The starting design is a 121-residue nanobody that sits across helices and loops of a winged helix-turn-helix domain-containing protein from Nocardioides. All structures and outcomes here are computed, so statements about binding describe a predicted interface that no experiment has tested.

Target sequence: MTRKRVSSTSGSTSSTTRRTSSTRVPGAPAKPPVVHRRTPTVEFKPFILLLLQEAGGEREADLLYDELPERMSEQMRPGDHETGPTGELRWRTAARKARKELADEGFVQAPQPGVLELTDRGRALPPVFDV

Starting nanobody: QVQLVESGGGLVQAGGSLRLSCAASGFTVSNAYAWWYRQAPGKEREWVAAIYTDDTTTWYADSVKGRFTISRDNAKNTVYLQMNSLKPEDTAVYYCNVTRKVAARKIRSYWGQGTQVTVSA

Folding the sequences together gives this model.
Amino acid sequence: MTRKRVSSTSGSTSSTTRRTSSTRVPGAPAKPPVVHRRTPTVEFKPFILLLLQEAGGEREADLLYDELPERMSEQMRPGDHETGPTGELRWRTAARKARKELADEGFVQAPQPGVLELTDRGRALPPVFDV
Amino acid sequence: QVQLVESGGGLVQAGGSLRLSCAASGFTVSNAYAWWYRQAPGKEREWVAAIYTDDTTTWYADSVKGRFTISRDNAKNTVYLQMNSLKPEDTAVYYCNVTRKVAARKIRSYWGQGTQVTVSA
């Protein structure tokens, strides 16, 4: 695997200094960042919630999924772009699974086909803001 | 500057407990998603636990459910991973990750340096 920095080279506001202290400690510990083959389903959850929050709590599911790769660009892995047995891209399958898990957990619901909506519990979640 | 500093790793016998800390500076952890990952020798890094921007919404990998607890102390600007009932297969370098919104449409992830956890049989 080619080393991929989880170089959250932050779009930091710091001007000329390194924004993230990607503090690399030499020695036995594994060397960060390491590219996982595919993005874990759990990593999609906060982005699905974020995109629903930005839309006022409701939006078309396919449009939400289409936006995820851009918004999650630092989390995406090369294997995400492979296809599964049905021809669906692996990241899209993982995103739909994350949505189902959020629904099982009571944060998201589908008021009608093709639409995702935050539940009352989901709306109570705080948003992520800039520092 | 954004910095994450992990601590609390070490050598422990199976069945024991450790508490890892991830101290952040340059931003508050209450406005960010926090994650713990681990990388065992010869393996790729795997996700372990996550905590949402609140104090209570958490997720865990199946391999650690019921044994590990992620938490946040906003007063100390620190994220924790309490690891109980440790097993040799928990041996790994543990990494903290903080993921936050840095602009209207931009998300950044930051990593700590890692802390070694070794669980002896």

Residues are numbered sequentially along each chain, with no antibody scheme. The nanobody's Y33, W35, Y37, W47 and W59 gather around the target helix bearing V42, E43, K45 and P46. CDR2, the second binding loop, reaches the target's F107 and its C-terminal tail, from L125 to V128. In CDR3, I107 rests against the target's F47 and L50, while K101 and R105 form salt bridges to the target's E54 and E67, respectively. Each mutant is made from the best design so far, called the parent sequence, and is compared with it.

The first mutation is Y52I in CDR2, where the tyrosine touches the target's P46, L49 and L125 and hydrogen-bonds to Q53. The mutant is predicted to bind more tightly and becomes the parent sequence. Isoleucine keeps only the L125 contact, but the nanobody shifts and its W59 gains packing against the target's P46 and E105. A smaller side chain may let this neighbor settle better.

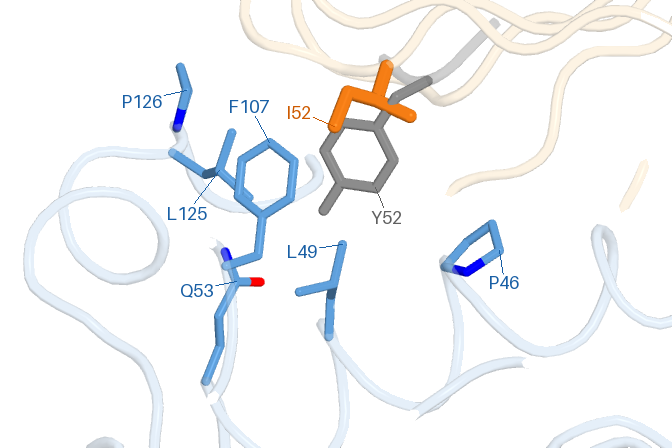
Y52I is shown with the old side chain in gray, the new one in orange, and target residues including P46, L49, Q53 and L125 in blue. Each close-up shows one of several predicted models, with close polar atoms joined by dashes; the text goes by what most predictions agree on, which may be fewer bonds.

W59D puts an aspartate in place of that CDR2 tryptophan, which spans the target's V42, K45, P46 and L102 and hydrogen-bonds to E105. This is predicted to weaken binding greatly, and no reliable placement of the nanobody emerges. A short acid probably cannot cover the ring's broad footprint, and E105 may repel it.

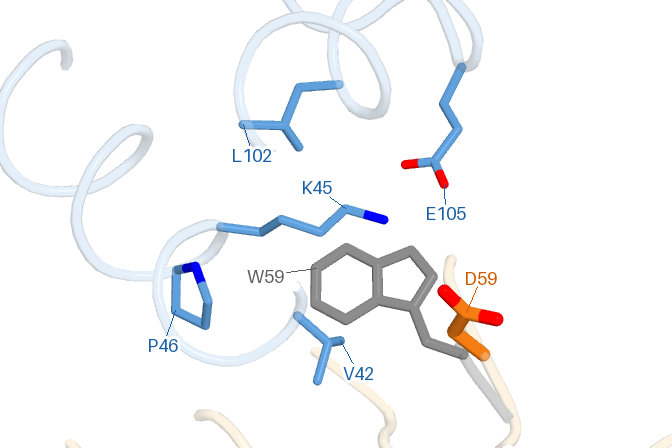
W59D is overlaid on the parent's pose beside target residues V42, K45, P46, L102 and E105.

The threonine changed by T53K, also in CDR2, lies against the target's P126 and V128 and hydrogen-bonds to the backbone of P126. The mutant ranks far worse. Lysine retains only the packing on P126, and the nanobody's N31 loses a backbone hydrogen bond to the target's F129, although other tail contacts appear. A long, charged side chain seems poorly suited to this nonpolar stretch.

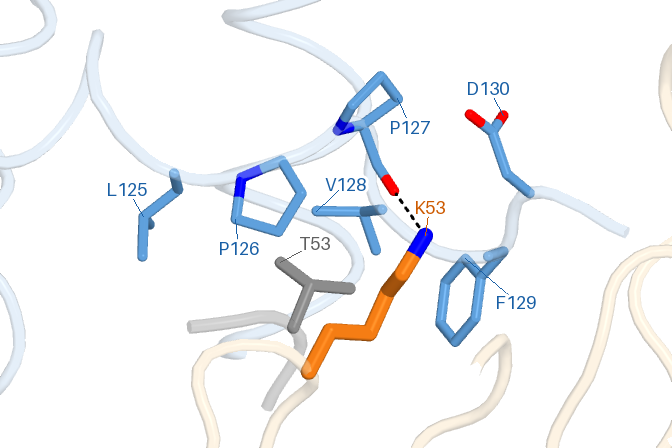
T53K appears beside the target's tail, from L125 to D130.

Next door, D54E lengthens an aspartate that touches the target's L125 by one carbon. Predicted binding is much weaker, and the complex has no dependable pose. The charge is unchanged, so the loop may rely on aspartate's shorter shape, but there are no contacts to confirm that.

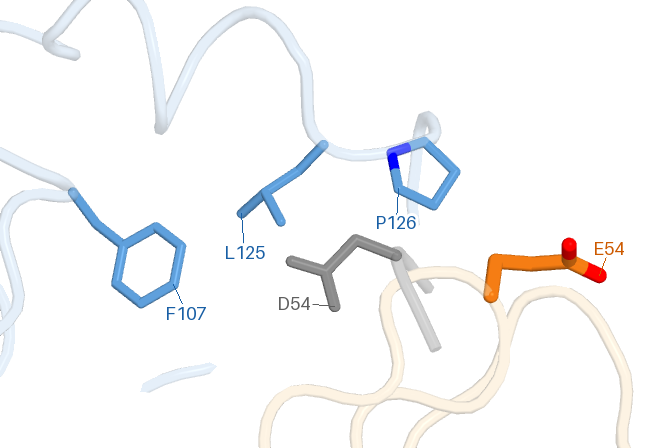
D54E is shown with target residues F107, L125 and P126.

Over in CDR3, S109D alters a serine that hydrogen-bonds to the target's Q75 and, through its own backbone, to E74. This mutant is predicted to bind much more weakly. Aspartate keeps the bond to Q75, but the pose shifts, the E74 bond disappears and the nanobody's I107 leaves the target's L50. Repulsion from E74 could contribute, as could the extra bulk.

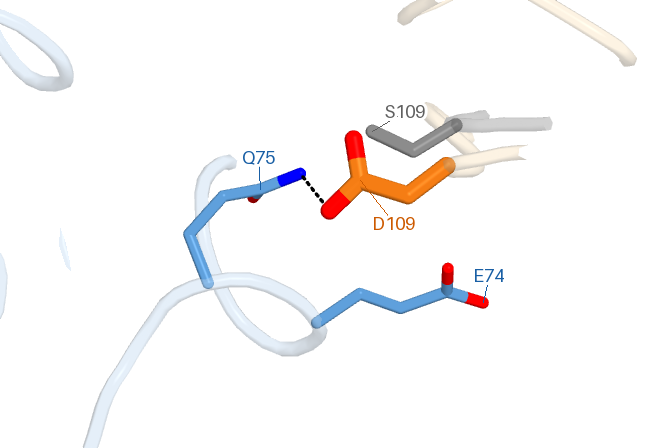
S109D is drawn next to the target's E74 and Q75.

I107G removes the CDR3 side chain that leans on the target's F47 and L50. It ranks far below the parent sequence. Glycine only grazes the target's F47, R71, E74 and Q75, which suggests that a useful hydrophobic anchor is gone. The loop may also become more flexible.

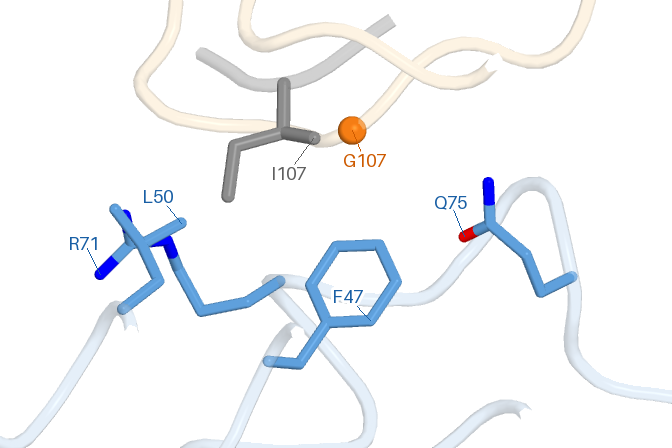
I107G is shown among target residues F47, L50, R71 and Q75.

I107A leaves a methyl group where the same isoleucine meets F47 and L50. This too is predicted to weaken binding sharply. In a shifted pose, alanine touches the target's F129 instead, and the nanobody's K101 loses its salt bridge. Taken with the glycine result, this implies that the position needs enough nonpolar bulk to reach the helix.

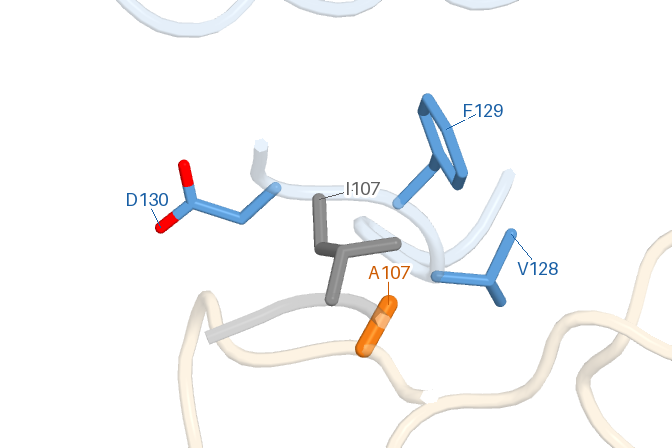
I107A is shown near the target's V128, F129 and D130, with the parent overlaid on the mutant's pose.

In CDR1, Y33K swaps a tyrosine lying against the target's P46 and V128 for lysine. The result ranks far worse, and the nanobody cannot be placed with confidence. Proline and valine side chains offer nothing to balance a positive charge, so burying lysine between them is probably costly.

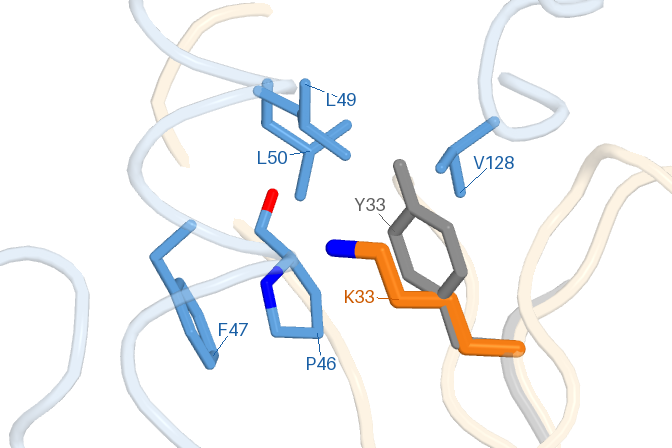
Y33K is laid onto the parent's pose near target residues P46, F47, L49, L50 and V128.

T57R brings arginine to a CDR2 position where threonine contacts the target's F107. Binding is predicted to be much weaker. The nanobody adopts a different pose, with the arginine just brushing the target's A124 and P126. The hydrophobic surface around F107 seems to accommodate a large, charged group poorly.

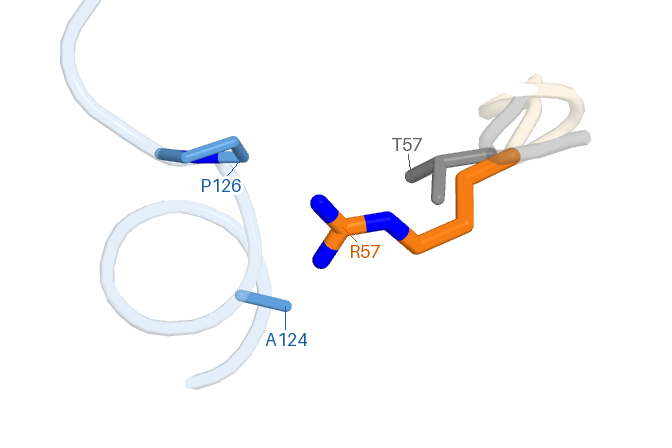
T57R appears with the target's A124 and P126, with the parent superimposed on the mutant's pose.

K101I replaces the CDR3 lysine that pairs with the target's E54 and touches V128 and D130. The mutant ranks far worse. Isoleucine finds nonpolar partners in the target's L50, V128 and F129, but the salt bridge is gone and the pose shifts. The new packing apparently does not make up for what lysine provides in this parent.

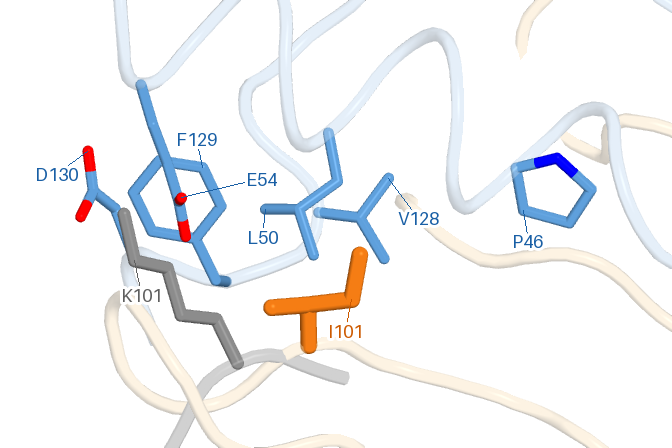
K101I is drawn with target residues including L50, E54, V128, F129 and D130.

Y33I returns to the CDR1 tyrosine that sits on the target's P46 and V128. The mutation is predicted to strengthen binding, so the parent sequence now carries Y33I+Y52I. Isoleucine keeps those partners and adds F129. As the pose adjusts, the nanobody's N31, D54 and T99 gain tail contacts, while the hydrogen bonds from its N31 to F129 and its T53 to P126 are lost. A compact hydrophobic side chain seems to fit between helix and tail better than tyrosine or lysine does.

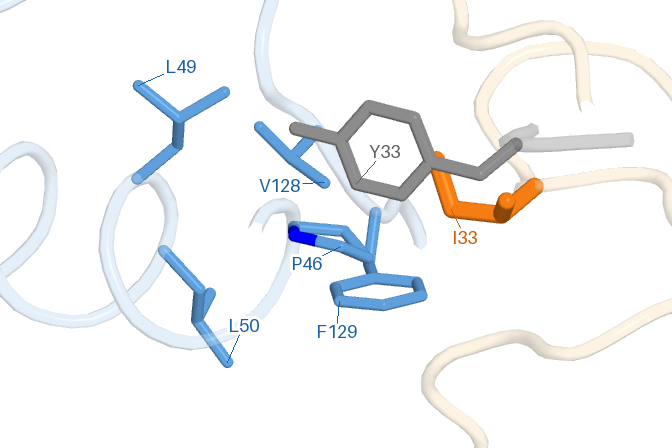
Y33I is shown with the target's P46, L49, L50, V128 and F129.

T56G strips the side chain from a CDR2 threonine that has no consistent contact with the target. The mutant is predicted to bind far more weakly and yields no trustworthy pose. Contacts do not explain this, though glycine may loosen the loop that positions the neighboring residues.

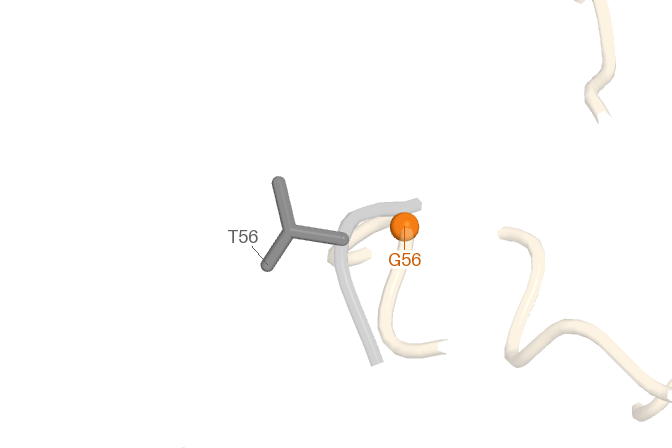
T56G is overlaid on the parent's pose, with no target residue close enough to draw.

N31Y enlarges a CDR1 asparagine that now rests against the target's D130 and shares a backbone hydrogen bond with it. The mutant ranks about the same, and the parent sequence stays as it is. Tyrosine still touches D130 in a shifted pose, without the hydrogen bond, so the position appears to have some latitude.

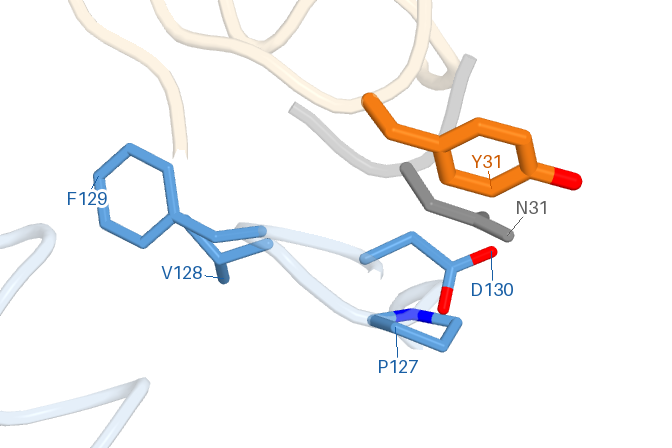
N31Y appears alongside the target's P127, V128, F129 and D130.

W59E substitutes glutamate for the tryptophan covering the target's V42, K45 and P46 and hydrogen-bonding to E105. It is predicted to weaken binding severely. The nanobody takes up another pose, in which the glutamate forms a salt bridge with the target's R121. Neither acid stands in for tryptophan, although these mutants cannot separate the cost of losing the ring from that of adding a charge.

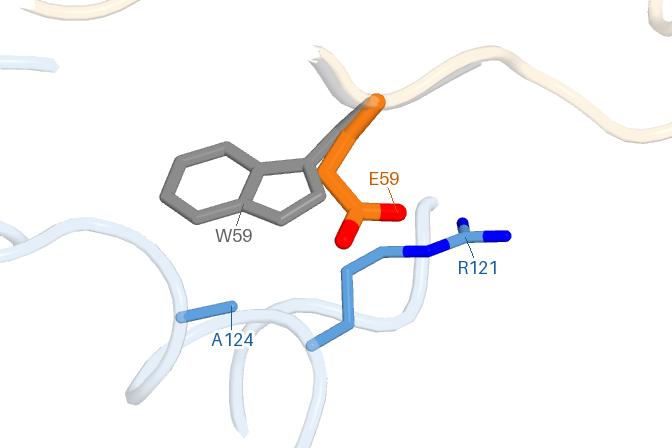
W59E is shown with the target's R121 and A124, with the parent laid onto the mutant's pose.

T57I exchanges the threonine beside the target's F107 for another branched residue, one with no hydroxyl. This mutant ranks better, and T57I joins the parent sequence. Isoleucine reaches both F107 and L125. With the accompanying shift, the nanobody's I52, T56 and W59 pick up the target's P46, P126 and L102, respectively, while its T99 leaves F129. Given the arginine result, the likely explanation is that this patch favors a moderately sized nonpolar group.

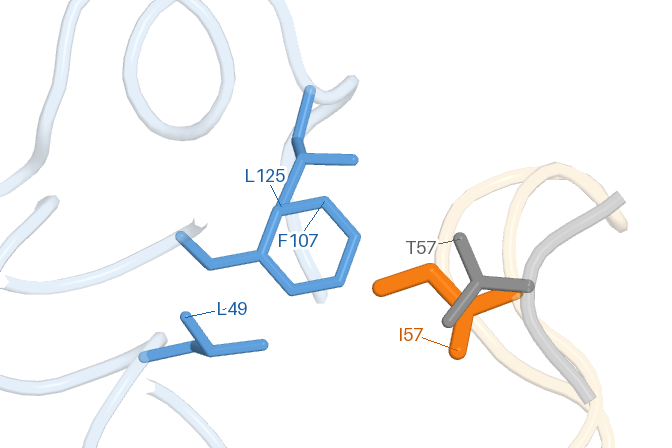
T57I is drawn with target residues L49, F107 and L125.

S109L places leucine at the CDR3 serine that hydrogen-bonds with the target's E74 and Q75. The prediction is for much weaker binding. Those bonds vanish, and leucine lies against the target's E43, P46 and F47 in a different pose. Since aspartate and leucine both lose the E74 bond, serine's small size may be what lets the backbone approach.

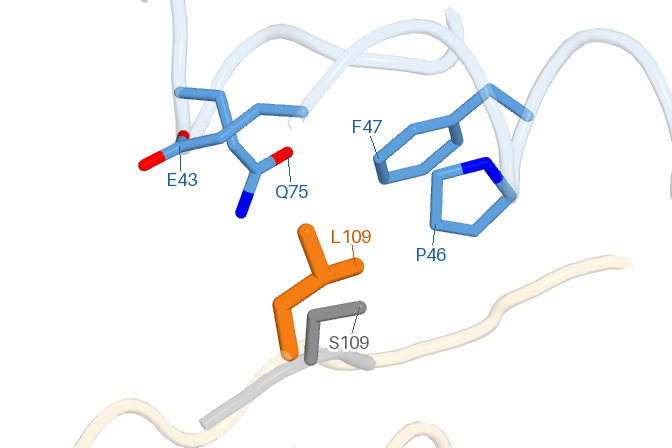
S109L appears with the target's E43, P46, F47 and Q75, with the parent overlaid on the mutant's pose.

T53L changes the CDR2 threonine that now simply rests on the target's P126 and V128. Predicted binding is essentially unchanged, and the mutation is not carried forward. Leucine adds a contact with the target's L125, but the nanobody's I52 slips off P46, so gain and loss may cancel. The site seems to tolerate nonpolar bulk better than charge, although lysine was tried in an earlier parent.

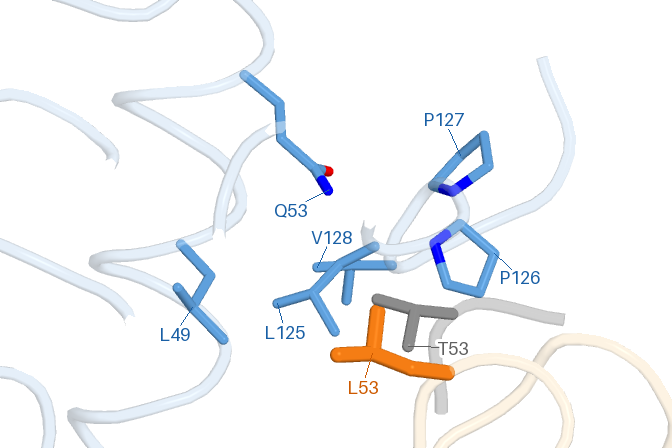
T53L is shown with target residues including L125, P126, P127 and V128.

The best design overall is Y33I+Y52I+T57I. It ranks far better than the starting nanobody, and its interface is predicted with confidence.

Final nanobody: QVQLVESGGGLVQAGGSLRLSCAASGFTVSNAIAWWYRQAPGKEREWVAAIITDDTITWYADSVKGRFTISRDNAKNTVYLQMNSLKPEDTAVYYCNVTRKVAARKIRSYWGQGTQVTVSA

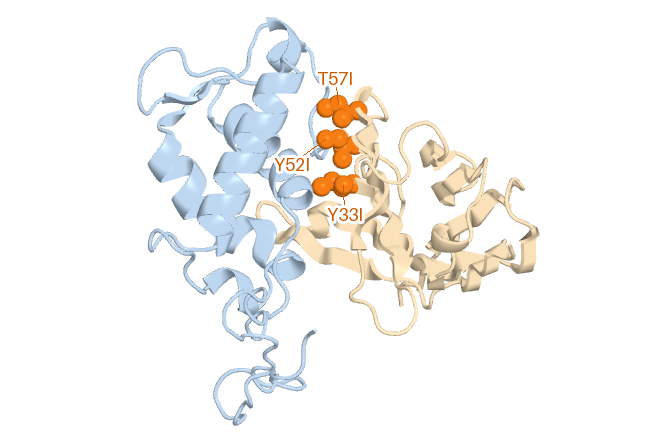
The whole final complex is shown with the target in pale blue, the nanobody in pale orange, and the side chains of Y33I+Y52I+T57I as orange spheres.

Against this target, the predictions favor compact hydrophobic side chains where the helix and tail present nonpolar surface. The binder's I33 meets the target's P46, V128 and F129, its I52 meets P46, and its I57 meets F107 and L125. They also favor keeping the broad ring of W59 over the target's V42, K45 and P46, a bulky nonpolar residue at binder position 107 against F47, and a small serine at 109 beside E74 and Q75. The binder's W35, Y37, W47 and R105 contact the target too, but no mutant tests them.

The changes to avoid are charges like those tried at binder positions 33, 53, 57 and 59, shrinking I107, and enlarging S109. The binder's D54, T56 and K101 are also best retained, since the one replacement tried at each ranks far worse, even though K101's salt bridge is absent from the final model. Hydrophobic side chains are predicted to help selectively: the favored ones face nonpolar surface that the binder already touches, and they let it settle there with only a shift in pose.